The starting design is a 72-residue minibinder against a SagB/ThcOx family dehydrogenase from the Asgard group.

Target sequence: METKWRELPKPSFSGNMSIEEVLASRRTIRNFAEGHIELKTVSQLLWALQGITQKRNAEREEDSFRTAPSAGRSYPLVVYLLYGDLWIYQPEEHALTLHKREDLRKTLAEAVLTRMNREAIEVAPLTVVVASDNKSIVELTPRVEDALCFTYLEAGHATQNLILQARALGLGACTITSYKTAKAQRLLALPLHHRPIYLIPVGISNNQTSASNEL

Starting binder: SKKERKKERERLQDELDQAMLDFYIDKAFLEHNIEKGSKDYEYMRELLERVEKRSPQIIELMKKLIENKEKD

Computed backbone of the complex, before any changes:
Amino acid sequence: METKWRELPKPSFSGNMSIEEVLASRRTIRNFAEGHIELKTVSQLLWALQGITQKRNAEREEDSFRTAPSAGRSYPLVVYLLYGDLWIYQPEEHALTLHKREDLRKTLAEAVLTRMNREAIEVAPLTVVVASDNKSIVELTPRVEDALCFTYLEAGHATQNLILQARALGLGACTITSYKTAKAQRLLALPLHHRPIYLIPVGISNNQTSASNEL
Amino acid sequence: SKKERKKERERLQDELDQAMLDFYIDKAFLEHNIEKGSKDYEYMRELLERVEKRSPQIIELMKKLIENKEKD
Repeated sequence: METKWRELPKPSFSGNMSIEEVLASRRTIRNFAEGHIELKTVSQLLWALQGITQKRNAEREEDSFRTAPSAGRSYPLVVYLLYGDLWIYQPEEHALTLHKREDLRKTLAEAVLTRMNREAIEVAPLTVVVASDNKSIVELTPRVEDALCFTYLEAGHATQNLILQARALGLGACTITSYKTAKAQRLLALPLHHRPIYLIPVGISNNQTSASNEL
Repeated sequence: SKKERKKERERLQDELDQAMLDFYIDKAFLEHNIEKGSKDYEYMRELLERVEKRSPQIIELMKKLIENKEKD
């Protein structure tokens, strides 16, 4: 049986742009040039989203720390990515596990409601899918609505990290929430307990659609 | 027409997919509250009522999908 595991290059902990420069220049980008994103770049983006910043310290009974905050350090998010095939990011190992051997970009686009966002999904060399693990969120709080609120806030924090890291690497990104969530889940063959939250295509900006057409 | 039936089938499937997602999470929280021995019986009844309501909706959507396919 062949392994479906892929280690990622180590992330860099230094960059060329200050946080202020990134915040000031970040824009939503939906129009991408054709191109490829290197695995090293994918590694950096995933680290920003959910990566480890401080290893577990058994002597102090401390869990690992991540780049994004999480209520009670629960980390209920599951991160999928369309990068050729469909992968799952494993934050503790900084690695990918294969979910489905297929380029699903055109398929996923069928769930997306607007033409510009469909085109972004079809063209982008990388699409990150942030989902909740609805088996694990039952541990956050007794009530559905509160658990979902905490999880969606966490998804927002993690997604913003990804967007800022993309900008610092000279890439563009956008967040897509206007899509048929349950259809996307089915089209990506996700288990019923993994509910998609954000679709985030990432790529090199194509200047044909200037900032005047974006938020 | 076949085209109209296909569009309706896709709409029904989308509705079923969403109902299944909503059913799952209400059911998962109900089961977890029971397992943990929650004493918030009012909330557990609320969850049960939500699960109860969604079940016939799911069944009706499945019936409509079967009927739509039989006409092809």

Every structure and effect described here is a computational prediction, not a measurement.

The binder's first helix supplies most of the interface. Its D14, D17 and D22 form salt bridges with basic target residues, its L21 and I25 make hydrophobic contacts, and its F29 nestles among target I137, V138, P142, R143, V144 and A147. From the connecting loop and second helix, binder D40, Y43 and R50 reach the target stretch from R143 to E145. Each candidate makes replacements in the parent sequence, the best design so far.

## Candidate 1: A28V, Y43H

A28V with Y43H yields essentially no predicted change from the parent sequence. Histidine still rests against target R143 but loses tyrosine's hydrogen bond to the V144 backbone, which suggests that this bond is dispensable. Binder position 28 only grazes the target with either side chain. Neither replacement is kept.

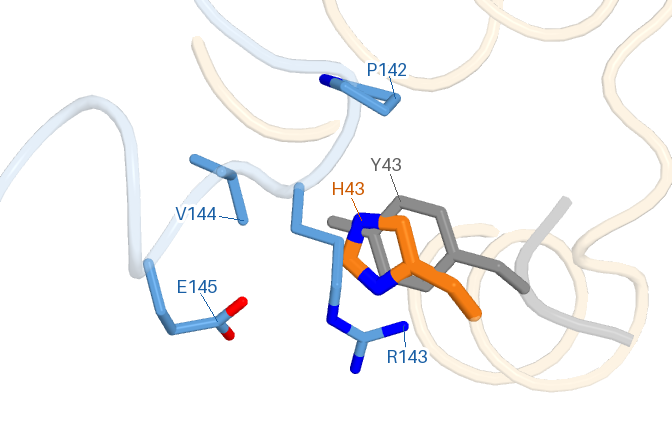
Y43H beside target R143 and V144, with the old side chain gray, the new one orange and target residues blue. Only one of the repeated predictions is pictured each time, with dashes for its possible hydrogen bonds; the text follows the consensus of the predictions, so the two can differ.

## Candidate 2: L21Y, I25E

In this model, L21Y and I25E appear to leave the binder worse at binding the target. Tyrosine gains hydrogen bonds to target T181 and R195, and glutamate pairs with R195, but isoleucine's contacts with target N134 and L148 disappear. The new polar bonds may not repay the cost of putting a charge in a largely hydrophobic site. The parent sequence stands.

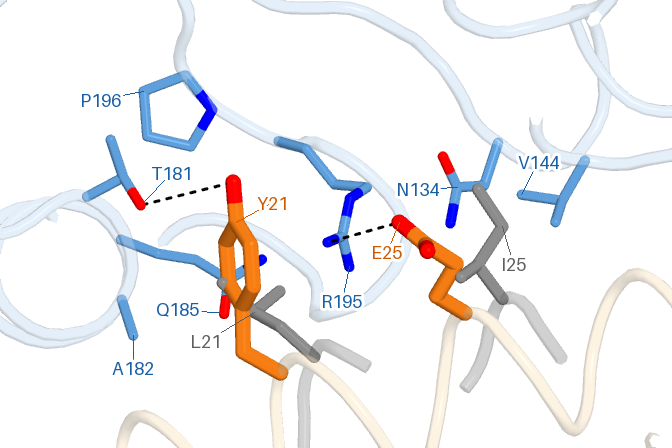
L21Y and I25E among target N134, V144, T181 and R195.

## Candidate 3: D22R, I25V

Introduced into the binder, D22R and I25V give a predicted affinity that is severely compromised, and both are discarded. No reliable placement of the binder emerges, so only the old contacts offer clues. Arginine would bring a like charge to target R195, formerly a salt-bridge partner, while the smaller valine might fall short of target L148.

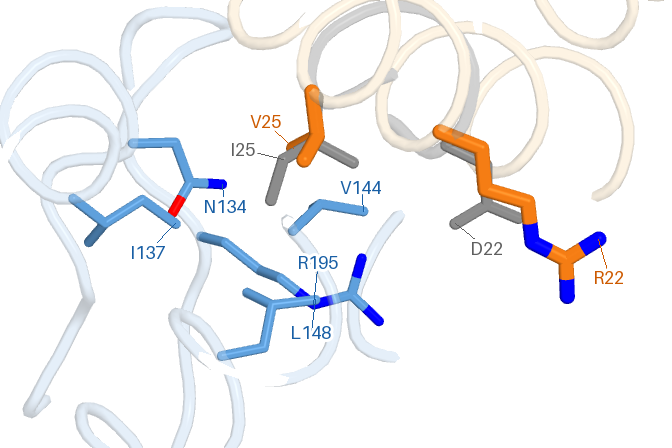
I25V and D22R with target V144, L148 and R195.

## Candidate 4: Q13A, Y43F, E46N

Modelled binding under Q13A, Y43F and E46N is greatly impaired, and the set is dropped. In the parent sequence, binder Q13 lies against target R186, Y43 bonds to the target backbone, and E46 brushes target R143. The new geometry is too uncertain to reveal a cause, and losing the tyrosine's hydrogen bond is tolerated in candidate 1.

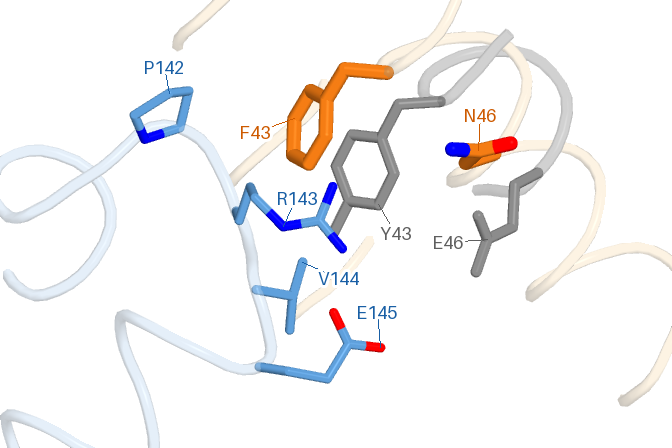
Y43F and E46N near target R143, V144 and E145.

## Candidate 5: F29L, R50E

F29L with R50E is predicted to be a large regression from the parent sequence, which stays in place. The complex cannot be modelled with confidence. Leucine may underfill the phenylalanine's pocket, and glutamate would turn a salt bridge with target E145 into repulsion. Either could be responsible.

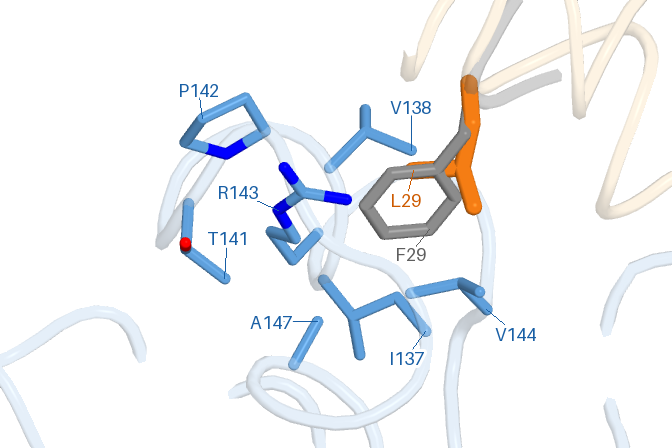
F29L amid target I137, V138, P142 and V144.

## Candidate 6: L21N, I25L, D26Y

L21N, I25L and D26Y appear, in the model, to make the binder better at binding the target. Asparagine hydrogen-bonds to target Q185 while retaining contact with L192. Leucine keeps position 25 hydrophobic against target N134 and V144, and tyrosine settles onto V144, which aspartate only skimmed. Binder Q18 also gains a hydrogen bond to target R195. Better polar pairing and added nonpolar contact may both contribute, and all three replacements enter the parent sequence.

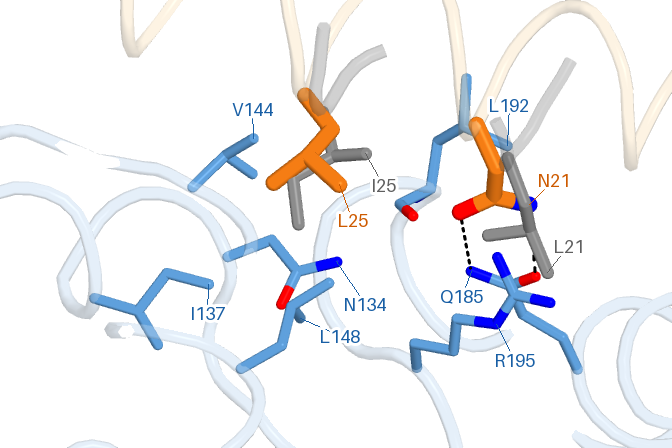
L21N and I25L with target N134, V144, Q185 and L192.

## Candidate 7: E10M, F29S, H32F

Together, E10M, F29S and H32F give a computed affinity that is sharply reduced, and none is retained. Serine touches target V138 and V144 but no longer reaches the rest of the pocket, a plausible main cause. Binder F32 also lacks histidine's hydrogen bond to the target V138 backbone, while position 10 remains peripheral.

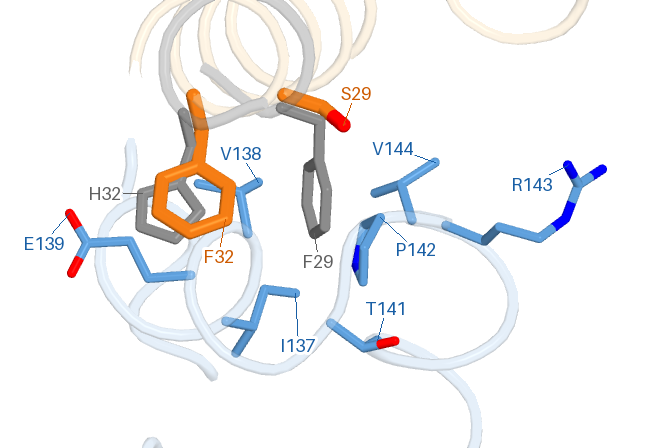
F29S and H32F beside target V138, E139 and V144.

## Candidate 8: Q18E, E35A

Predicted binding under Q18E and E35A is improved, and both are carried forward. Glutamate converts glutamine's hydrogen bond with target R195 into a salt bridge, and also lies against target A182, bonding to its backbone. Binder position 35 has no lasting target contact before or after, so the new charge pair is the likelier explanation, although it is not tested alone.

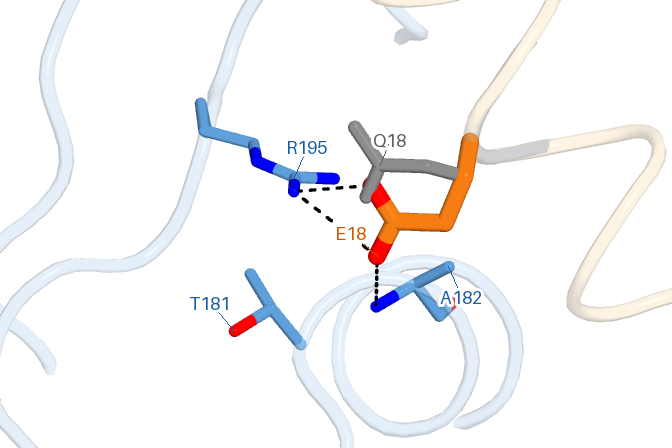
Q18E with target T181, A182 and R195.

## Candidate 9: K7A, K63R, K71M

For K7A, K63R and K71M, the prediction is about level with the parent sequence. None of these positions steadily engages the target with either side chain, which fits the outcome. The replacements are left behind.

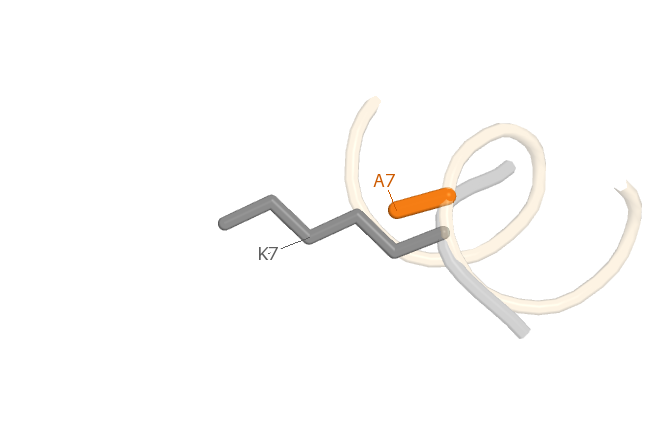
K7A, with no target residue near enough to show.

## Candidate 10: E18Q, L47F

As modelled, E18Q and L47F seem to weaken binding, so neither is adopted. Restoring glutamine removes the salt bridge to target R195 and the bond to the A182 backbone. Binder F47 adds packing against target P142 and V144, yet the pair still loses ground, consistent with a benefit from negative charge at position 18.

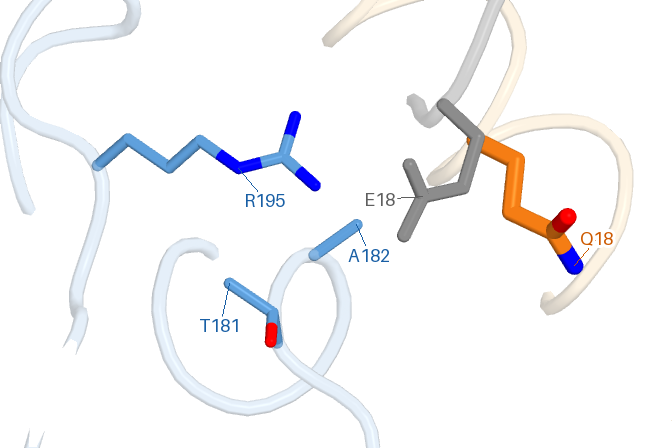
E18Q near target T181, A182 and R195.

## Candidate 11: D17K, F29I

With D17K and F29I introduced, expected affinity falls steeply, and the parent sequence is retained. There is no dependable bound structure to inspect. Lysine would oppose target R186 where aspartate paired with it, and branched isoleucine probably cannot reproduce the broad contact of a flat ring.

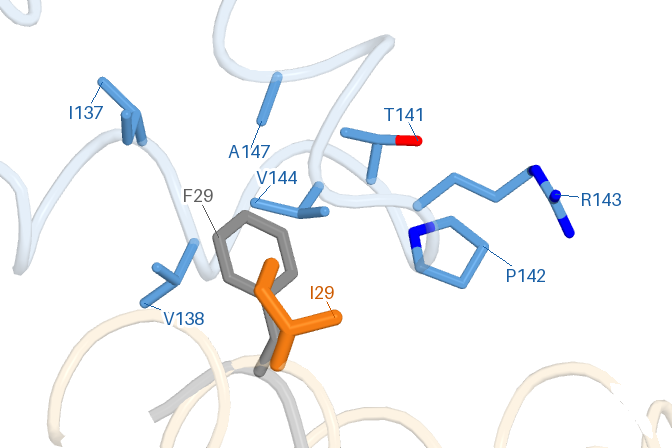
F29I among target I137, V138, P142 and V144.

## Candidate 12: E18Y, F29M

Binding under E18Y and F29M is predicted to be impaired, and both are rejected. Tyrosine bonds to the target T181 backbone but forfeits the R195 salt bridge. Flexible methionine preserves much of the ring's packing, though it misses target I137 and A147. That partial fit may explain why the decline is milder than in the earlier candidates altering F29.

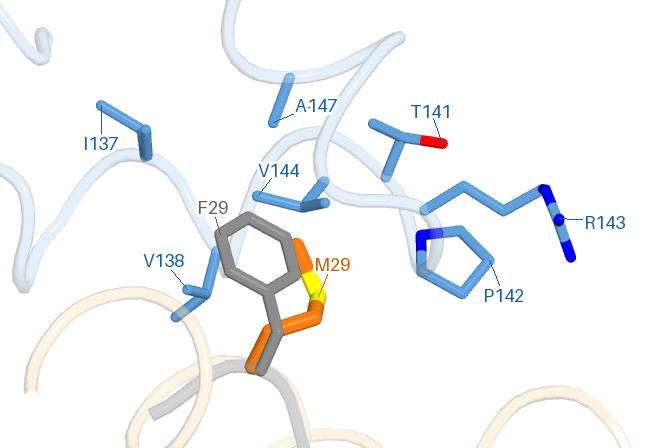
F29M with target I137, V138, V144 and A147.

## Candidate 13: E18D, A28N, E46D

E18D, A28N and E46D amount to no appreciable computed change, leaving the parent sequence as it is. Binder D18 loses the contacts with target A182 but keeps the R195 salt bridge, suggesting that charge matters more here than length. Binder N28 only brushes the target, and D46 makes no persistent contact.

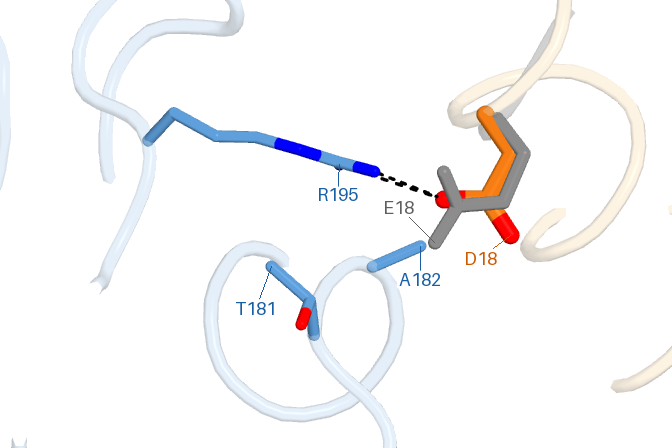
E18D beside target T181, A182 and R195.

## Candidate 14: M20R, F29E

In the prediction, M20R and F29E leave the binder far worse at binding, and they go no further. Arginine maintains methionine's contact with target L192. Glutamate bonds to the target V144 backbone but abandons much of the pocket, while binder H32 and N33 lose their bonds to the target backbone. A charge in this mostly nonpolar site is probably costly.

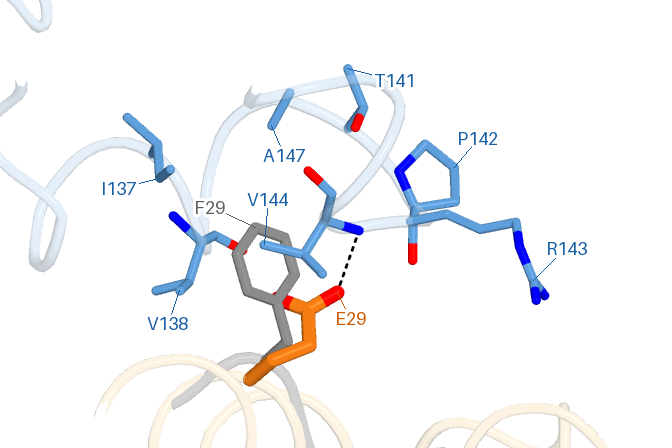
F29E amid target V138, P142 and V144.

## Candidate 15: Y24F, E46R

Placed in the binder, Y24F and E46R give a predicted affinity that is roughly conserved, and neither is taken up. Phenylalanine rests on target L192 as tyrosine does, so the hydroxyl seems unnecessary. Arginine brings a like charge near target R143, and binder R50 loses its salt bridge to target E145, with little apparent net cost.

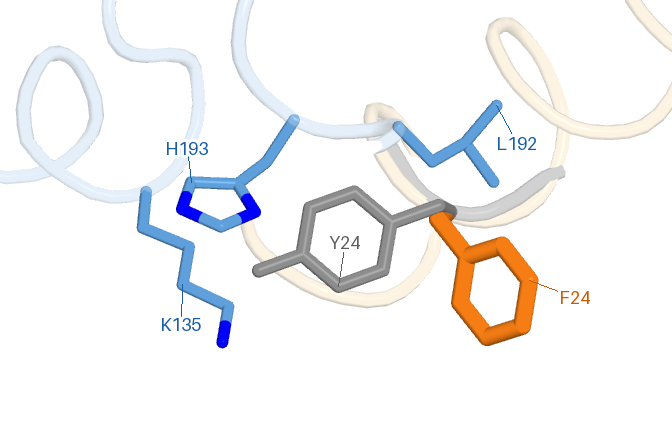
Y24F near target K135, L192 and H193.

## Candidate 16: P56A, M62K

Computed binding under P56A and M62K is improved, and both are kept. Neither position steadily touches the target before or after, so the contacts do not explain the gain. Proline disrupts helical hydrogen bonding, and alanine may steady the second helix, but its effect cannot be separated from the lysine's.

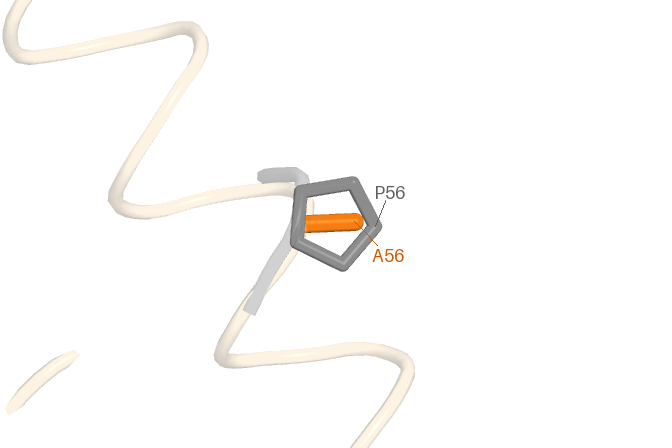
P56A, with no target residue close enough to appear.

## The resulting design

Candidate 16 is the best design overall, with far better predicted binding than the start. It carries Q18E, L21N, I25L, D26Y, E35A, P56A and M62K.

Final binder: SKKERKKERERLQDELDEAMNDFYLYKAFLEHNIAKGSKDYEYMRELLERVEKRSAQIIELKKKLIENKEKD

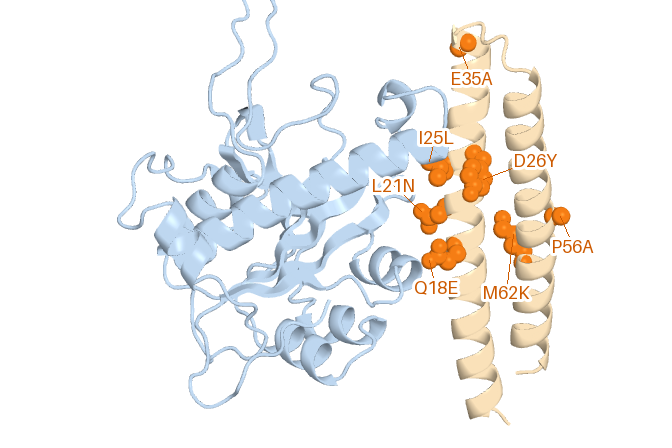
The final complex, with the target pale blue, the binder pale orange and side chains that differ from the start as orange spheres.

The predictions favor a hydrophobic center built on binder F29, in the pocket lined by target I137, V138, P142 and V144, with L25 and Y26 alongside. Every candidate replacing F29 fares worse, although each carries other replacements too. Nearby, they favor acidic binder residues facing target arginines: glutamate or aspartate at position 18 for R195, with D14 and D17 retained opposite R186. Binder N21 offers a polar partner to target Q185, and H32 and N33 bond to the target backbone.

Binder positions 24, 28 and 46 appear more permissive, and the second helix may benefit from losing its proline. The changes to avoid, on these predictions, are a smaller or charged side chain at 25 or 29, loss of the acid at 18, and charge reversals at 17, 22 or 50.